# Reading a minibinder interface on a RelE/ParE family protein

The most distinctive residue of this site was a phenylalanine on a helix of the target, within reach of both helices of the starting binder. The target was a plasmid stabilization system protein of the RelE/ParE family from Pasteurellaceae, and the binder was an 80-residue minibinder.

Target sequence: MANVILSKLATDNINEILANVYEFTGFISTPEKLLAEFEKTFRLIAFMPDAIGRLREDGEREAFCRNYRIIYRVVEETVYIKTVVHSRRLYPQPSFSP

Starting binder: EYTIPAPRYKKSSPEEAARKVREFFPDAVLSARVRDGVVHVDIDENNITPEELDNLLGLIRGFQGNGFRVVVRRFRRKSQ

Predicted structure:
Amino acid sequence: MANVILSKLATDNINEILANVYEFTGFISTPEKLLAEFEKTFRLIAFMPDAIGRLREDGEREAFCRNYRIIYRVVEETVYIKTVVHSRRLYPQPSFSP
Amino acid sequence: EYTIPAPRYKKSSPEEAARKVREFFPDAVLSARVRDGVVHVDIDENNITPEELDNLLGLIRGFQGNGFRVVVRRFRRKSQ
């Protein structure tokens, strides 16, 4: 199981995302659940760093947490989370649309 | 010469693999069980985004690399 290190940029990205979700919904439970999902995704990546996600053309890897893309690099036994950005993959919509 | 394996990391057992897929994907995994050393995973595709499904399938492929079999069934409601 790999170690996980979040860059300052990734940490700031997540905090901004959580703040925006709180502002949009007005419910503290929503950003709390999203943070838990990010933490679970990071544990998943650390559990099998070379199996989770996809290789990008630049040699970094990407994986998803809900509608957010996590960009990371695996060096030996450490996962470096570089950035977290909104995914643009929303189409086509499934039969549900939260 | 004795072959003493250096502890590199612990591979998951089939039972741990079943627990991990349920832990990481509690909404999408309808069941995950071990029978005769084989992990059986039932996935509800209506409870997972395509991007998150990629993560789940990646995890399953990773477990298949551990030397035990994983059998996957994927369920999807008709969307018309």

Every structure and binding effect described here was predicted by computation, not measured. A script chose the substitutions, and each variant was compared with its parent, the best design up to that point.

## Helix 2 and the hydrophobic patch

With threonine in place of Phe63, in helix 2, the binder was predicted to bind worse. The phenylalanine had rested against the target's Phe47 and Met48, whereas threonine reached only Met48. Binder Glu52 also lost its hydrogen bond to the backbone of target Arg66. A short, polar side chain probably covered this greasy surface less well than a ring, and the parent was kept.

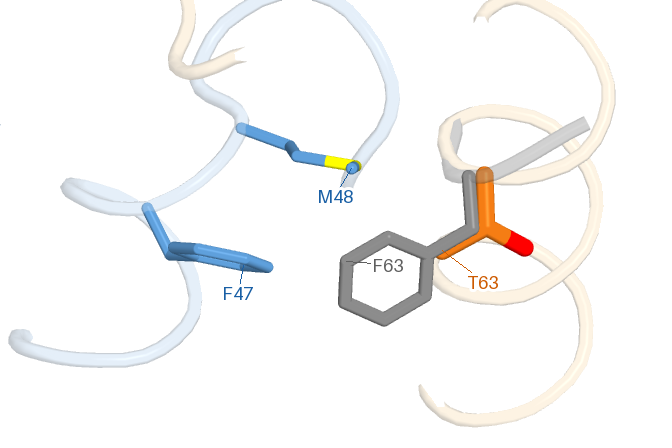
Threonine (orange) in place of binder Phe63 (gray), with the target's Phe47 and Met48 in blue. Throughout, dashed lines are the polar contacts of just the one model drawn; a bond that most other predictions lack is treated as absent in the text.

Aspartate in place of Glu52 together with phenylalanine in place of Leu59, both in helix 2, made a far poorer predicted binder. In the parent, Glu52 had contacted target Arg66, and Leu59 had nestled among the target's Leu44, Phe47, Met48 and Ile52. The variant could not be placed reliably on the target and was dropped. Crowding by the larger ring was plausible, but so was harm from the shorter acid.

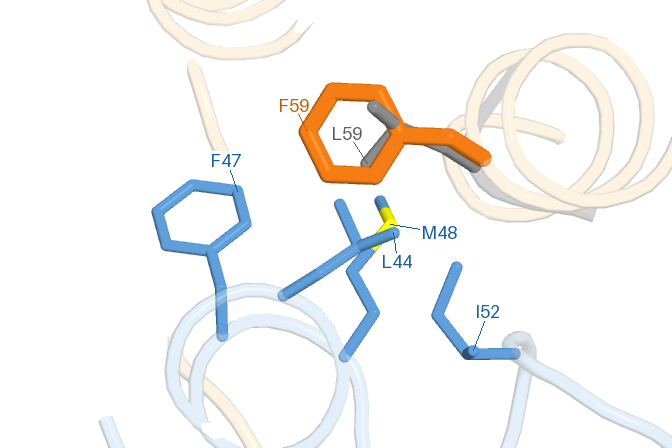
Phenylalanine in place of binder Leu59, with target Leu44, Phe47, Met48 and Ile52.

Methionine in place of Ser12, in a binder loop, combined with tryptophan in place of Asp54, in helix 2, was computed to be unfavorable. Methionine leaned on target Phe47, which serine had only grazed. Tryptophan lay against target Arg54 but could not keep the aspartate's salt bridge to it. The binder shifted, bringing its Glu51 against target Arg66, while its Phe25 left target Leu44 and its Glu52 lost the hydrogen bond to Arg66. The added packing apparently did not repay these losses, and neither substitution was kept.

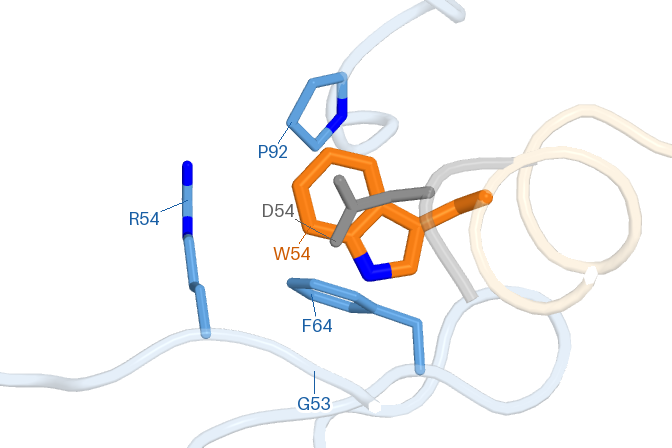
Tryptophan in place of binder Asp54, near target Gly53, Arg54, Phe64 and Pro92.

A variant with alanine in place of Glu51, in helix 2, was predicted to bind better. Glutamate had touched target Phe64, while the small alanine fitted against both Phe64 and Arg66 as the binder repositioned. Binder Glu52 lost its hydrogen bond to the backbone of target Arg66, but Tyr2 in binder strand 1 gained backbone pairing and packing with target Leu6, plus a hydrogen bond to target Glu39. Trimming the side chain may have let the whole binder settle more closely. This variant became the parent.

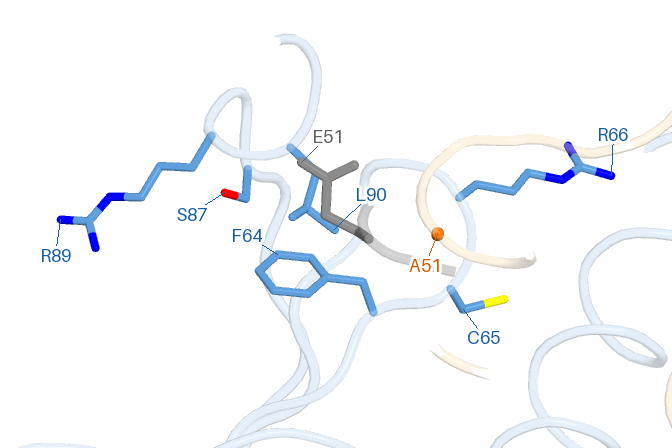
Alanine in place of binder Glu51, with nearby target residues including Phe64, Cys65 and Arg66.

## Strand 1 and the target's N-terminal strand

Tryptophan in place of Ile4, in binder strand 1, left predicted binding about the same. Isoleucine had paired through its backbone with target Val4 and touched the target's Glu39, Phe42 and Arg43. Tryptophan found no lasting partner, the binder moved, and its Tyr2 lost the contacts with target Leu6 and Glu39. The contacts did not explain why this cost so little. The parent stayed.

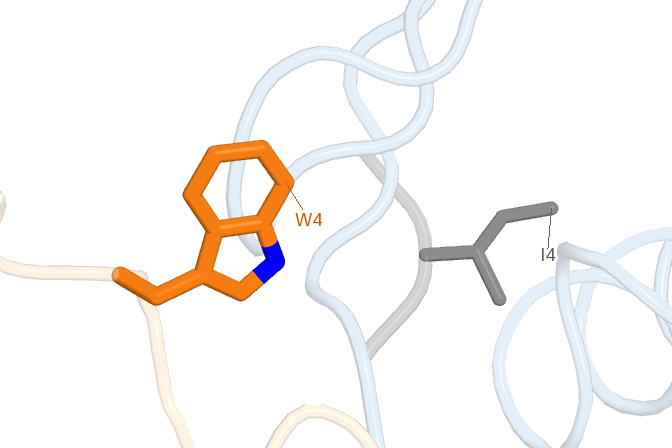
Tryptophan in place of binder Ile4, with the old binder overlaid on the new pose and no target residue near enough to draw.

Isoleucine in place of Thr3 and lysine in place of Pro5, both in strand 1, gave a far better predicted binder. Isoleucine lay against target Asn3, as threonine had. Lysine only brushed the target's Met1, Ala2 and Asn3, much as proline had brushed Ala2, Asn3 and Arg43. Further along, binder Arg8 exchanged a hydrogen bond to the backbone of target Glu76 for a salt bridge with target Glu77, and binder Ile4 lost its packing on target Glu39 and Arg43.

Isoleucine suits a β-strand, while proline lacks a backbone NH and often distorts one, so a more regular strand was a reasonable explanation. Neither substitution could be credited alone, and both were carried forward in the new parent.

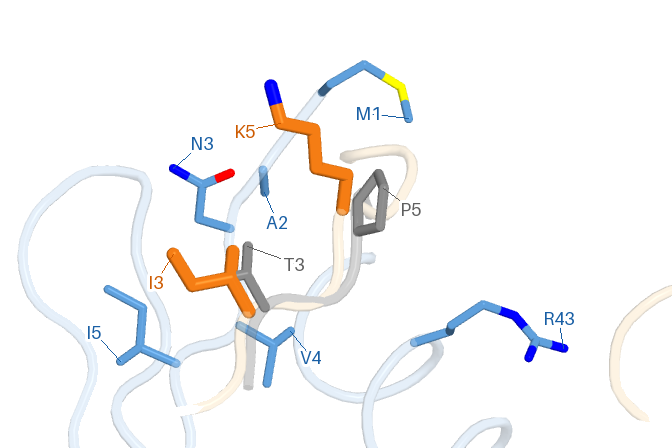
Isoleucine and lysine in place of binder Thr3 and Pro5, beside target Met1 through Ile5 and Arg43.

## The rim of the hydrophobic patch

Tyrosine in place of binder Phe63 was computed to be roughly neutral and was not adopted. The new ring covered the target's Phe47 and Met48 just as the old one had. Set beside the threonine result, this suggested that the position needed a large ring and could accommodate an added hydroxyl.

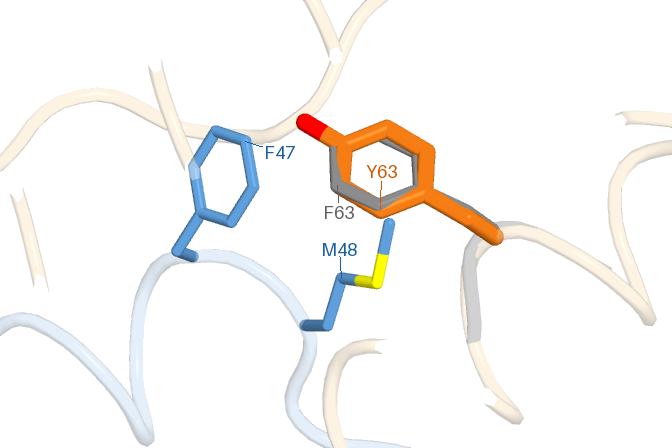
Tyrosine in place of binder Phe63, next to target Phe47 and Met48.

Predicted binding hardly changed with alanine in place of Gly58, in helix 2. Glycine had skimmed the target's Ala51 and Ile52, and the added methyl made firmer contact with Ile52. Binder Pro7 also met target Met1, and binder Glu52 formed a salt bridge with target Lys40. There was evidently room for a methyl but no clear gain from it, so glycine stayed.

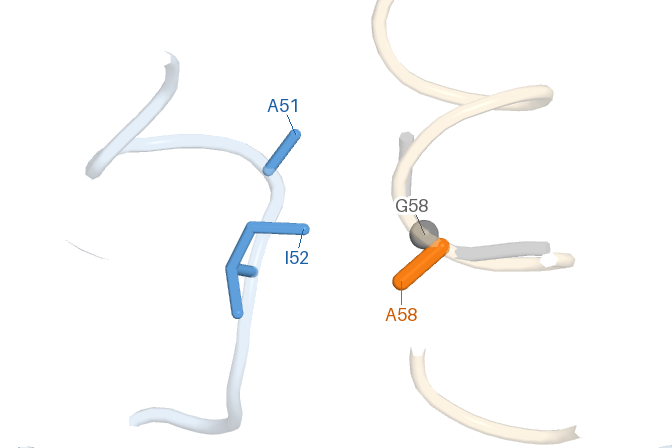
Alanine in place of binder Gly58, with target Ala51 and Ile52.

Leucine in place of Ala6, in strand 1, made neither a better nor a poorer predicted binder. It preserved the backbone pairing with target Ala2 and the contact with target Arg43, and extended to the target's Val4, Phe42 and Ala46. The binder's Pro7 and Arg8 picked up target Met1, while its Ile3 left target Asn3. The extra hydrophobic contact brought no evident benefit, and the parent was retained.

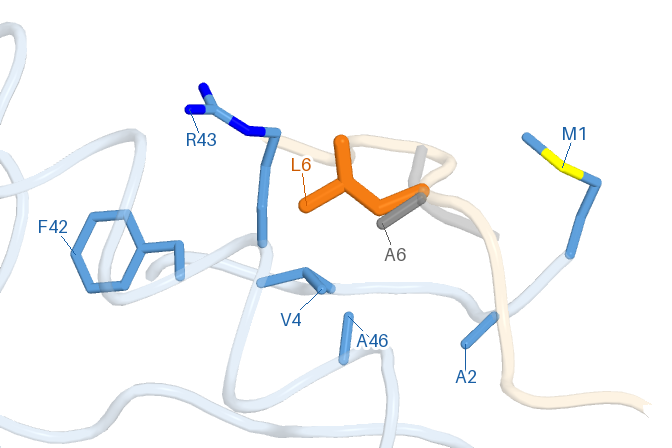
Leucine in place of binder Ala6, among target residues including Ala2, Val4, Phe42, Arg43 and Ala46.

## Strand 1, its adjoining loop and helix 2

A variant carrying glutamate in place of Arg8, in the loop after strand 1, and aspartate in place of Glu52, in helix 2, was predicted to bind far worse. Arginine had lain on target Pro49 and paired with target Glu77, whereas glutamate merely grazed target Met1. Binder Ala6 lost its backbone pairing with target Ala2 and its contact with target Arg43, and binder Ile3 left target Asn3.

There were gains as well. Binder Asp52 formed a salt bridge with target Lys40, which Glu52 had hardly reached, and the binder's Glu23 and Ile4 engaged target Arg43 and Val4, respectively. Reversing the charge that had faced Glu77 was a likely cause of the decline, though Asp52 was never tested alone. Both substitutions were discarded.

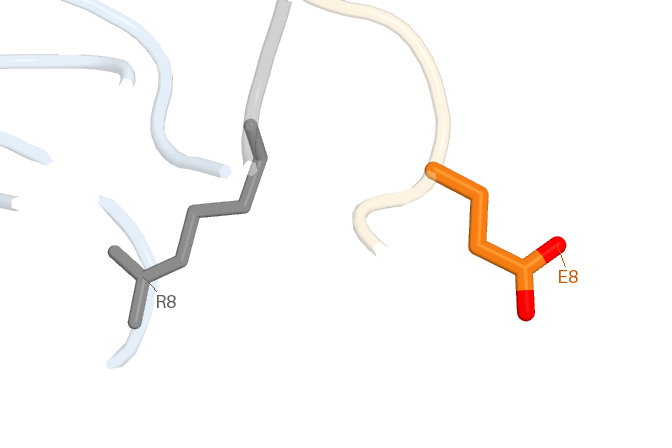
Glutamate in place of binder Arg8, with the old binder overlaid on the new pose and no target residue close enough to show.

Glutamine in place of Lys5, in strand 1, made no real difference to predicted binding. Both residues only skirted the target's Met1, Ala2 and Asn3. Binder Pro7 gained contact with target Met1, and binder Ile3 lost target Asn3. Lysine stayed, but its charge seemed unnecessary, which fitted the idea that removing proline had mattered more than adding lysine.

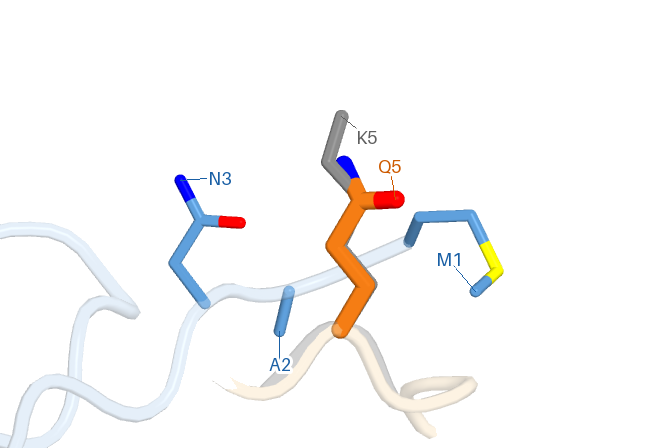
Glutamine in place of binder Lys5, beside target Met1, Ala2 and Asn3.

Tryptophan in place of binder Asp54, this time alone, was computed to be unfavorable. In this parent the aspartate had no persistent target contact, while tryptophan spread over the target's Arg54, Phe64 and Pro94. Again binder Pro7 gained target Met1 and binder Ile3 lost target Asn3. The added packing did not explain the decline, although an acid near target Arg54 may have helped even without a stable salt bridge. Aspartate was kept.

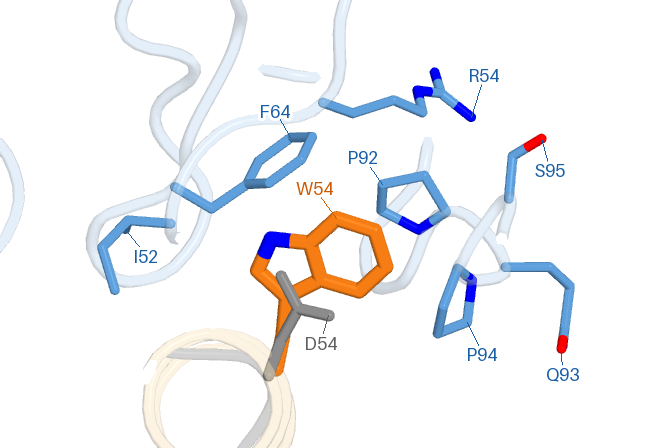
Tryptophan in place of binder Asp54, with surrounding target residues including Arg54, Phe64 and Pro94.

Glutamine in place of both Lys5 in strand 1 and Leu59 in helix 2 produced a far poorer predicted binder. No dependable bound arrangement emerged, and the variant was dropped. Since the substitution at position 5 had been neutral alone, the evidence pointed to position 59. Leucine there had sat on the target's Leu44 and Phe47, a nonpolar surface that would offer a buried amide little in return for shedding its water.

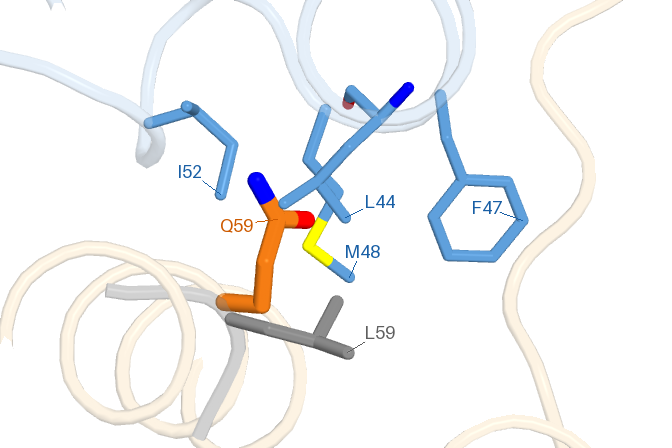
Glutamine in place of binder Leu59, overlaid on the earlier design's pose, with target Leu44, Phe47, Met48 and Ile52.

With phenylalanine in place of Tyr9, in the loop, and glutamate in place of Ala51, in helix 2, the binder was predicted to bind worse. Phenylalanine kept tyrosine's backbone hydrogen bond to target Phe47 and its packing on Phe47 and Met48. Glutamate held target Phe64 but lost Arg66, and binder Pro7 gained target Met1. The earlier gain from alanine made position 51 the likelier cause, without ruling out the missing hydroxyl. The parent remained.

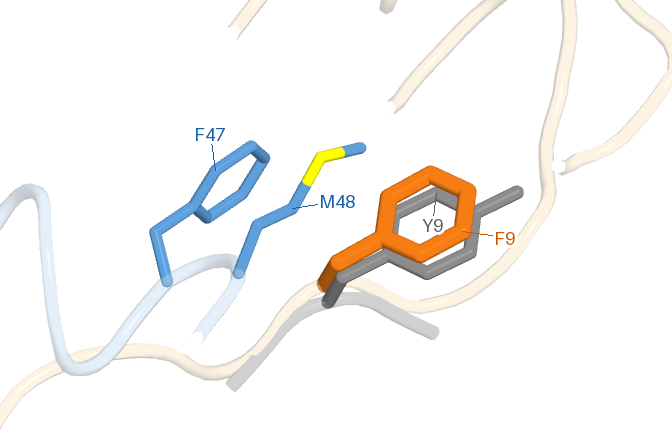
Phenylalanine in place of binder Tyr9, with target Phe47 and Met48.

## Helix 1 and the surfaces around it

Glutamine in place of Phe24, in helix 1, with phenylalanine in place of Gly62, in helix 2, was computed to be strongly unfavorable. Phe24 had covered the target's Arg43, Leu44 and Phe47. Glutamine packed only against Leu44, although it kept the hydrogen bond to target Lys40 and added one to that residue's backbone. The new Phe62 pressed on the target's Phe47, Met48 and Ala51, where glycine had made only glancing contact.

Meanwhile the binder's Tyr9 and Phe63 lost target Met48, and its Ile4, Pro7 and Asn55 gained target Arg43, Met1 and Ile52, respectively. Losing a well-seated ring, displacing neighbors with a new one, or both could have done the damage. Neither substitution was kept.

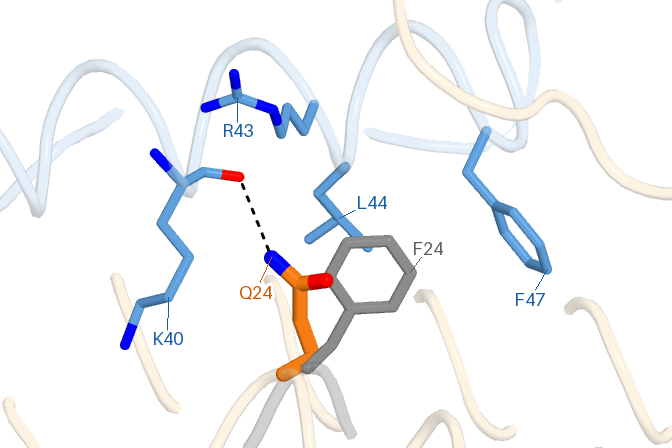
Glutamine in place of binder Phe24, with target Lys40, Arg43, Leu44 and Phe47.

Glutamine in place of Ile3, in strand 1, and aspartate in place of Lys20, in helix 1, left predicted binding essentially level. Position 3 switched its contact from target Asn3 to Ile5, aspartate touched target Phe47 as lysine had, and binder Glu52 gained a salt bridge with target Lys40. Both positions looked tolerant, unless opposing effects had cancelled. The parent was unchanged.

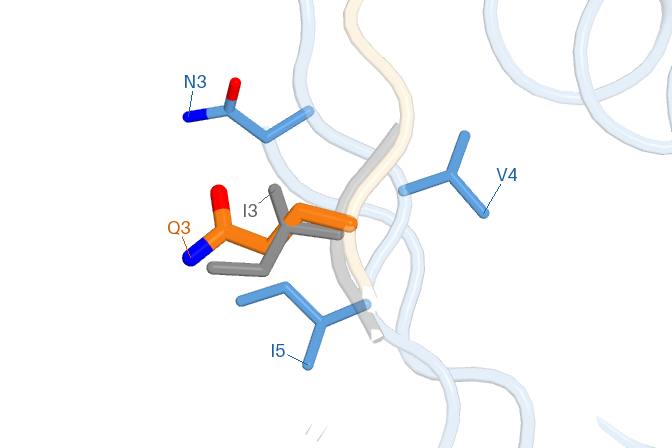
Glutamine in place of binder Ile3, alongside target Asn3, Val4 and Ile5.

## Helix 2 and the loop after strand 1

Tyrosine in place of binder Asp54 gave a poorer predicted binder. Unlike the largely unengaged aspartate, it lay against the target's Arg54 and Phe64 and hydrogen-bonded to the backbones of target Arg54 and Glu62. Binder Pro7 also reached target Met1. As with tryptophan, more contact did not help, which suggested a cost from the bulk or the lost charge. Aspartate stayed.

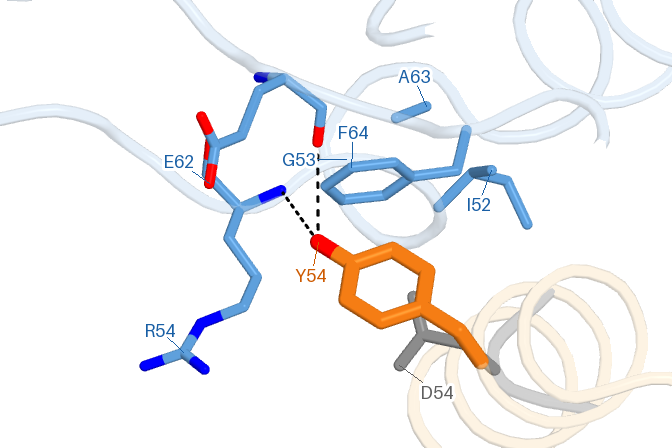
Tyrosine in place of binder Asp54, near target residues including Arg54, Glu62 and Phe64.

A binder with lysine in place of Arg8, in the loop, and proline in place of Phe63, in helix 2, was predicted to bind much worse. Its position on the target was too uncertain to read contacts from. Proline removed the ring that had covered target Phe47 and Met48 and probably disturbed the helix. Lysine kept the charge but may not have matched arginine's reach to target Pro49 and Glu77. The effects could not be separated, and neither substitution was retained.

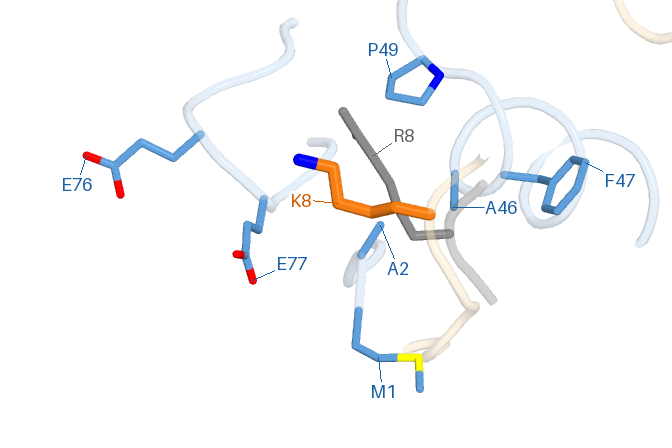
Lysine in place of binder Arg8, with target residues including Phe47, Pro49, Glu76 and Glu77.

## The whole interface

The best design carried isoleucine in place of Thr3, lysine in place of Pro5 and alanine in place of Glu51. It was predicted to bind far better than the starting binder, with a confidently modelled interface.

Final binder: EYIIKAPRYKKSSPEEAARKVREFFPDAVLSARVRDGVVHVDIDENNITPAELDNLLGLIRGFQGNGFRVVVRRFRRKSQ

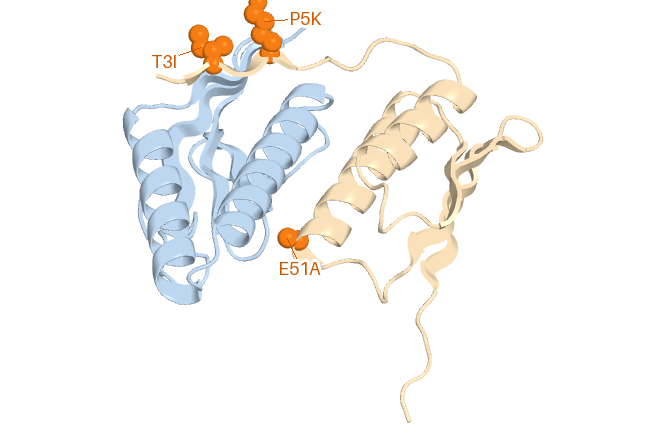
The final complex, with the target in pale blue, the binder in pale orange and the side chains that differ from the start as orange spheres.

The predictions favored nonpolar cover for the target's Leu44, Phe47 and Met48. The clearest evidence was for leucine at binder position 59 and an aromatic ring, phenylalanine or tyrosine, at 63. The binder's Tyr9, Phe24 and Phe25 completed that cover in the model, although none was tested alone.

On one side of this patch, the favored design paired the backbone of binder positions 2, 4 and 6 with the target's N-terminal strand. It had no proline at position 5, where lysine and glutamine served about equally, and its Arg8 reached target Glu77. On the other side, the predictions preferred a small alanine at binder position 51, against target Phe64 and Arg66, and aspartate over an aromatic residue at 54.

The predictions argued against glutamine at binder position 59, threonine at 63, glutamate at 51 and large rings at 54. On evidence from paired substitutions only, they also cautioned against replacing binder Arg8 or Phe24, shortening Glu52, putting phenylalanine at 59 or 62, and putting proline at 63. Extra contact around the rim was not enough to improve predicted binding.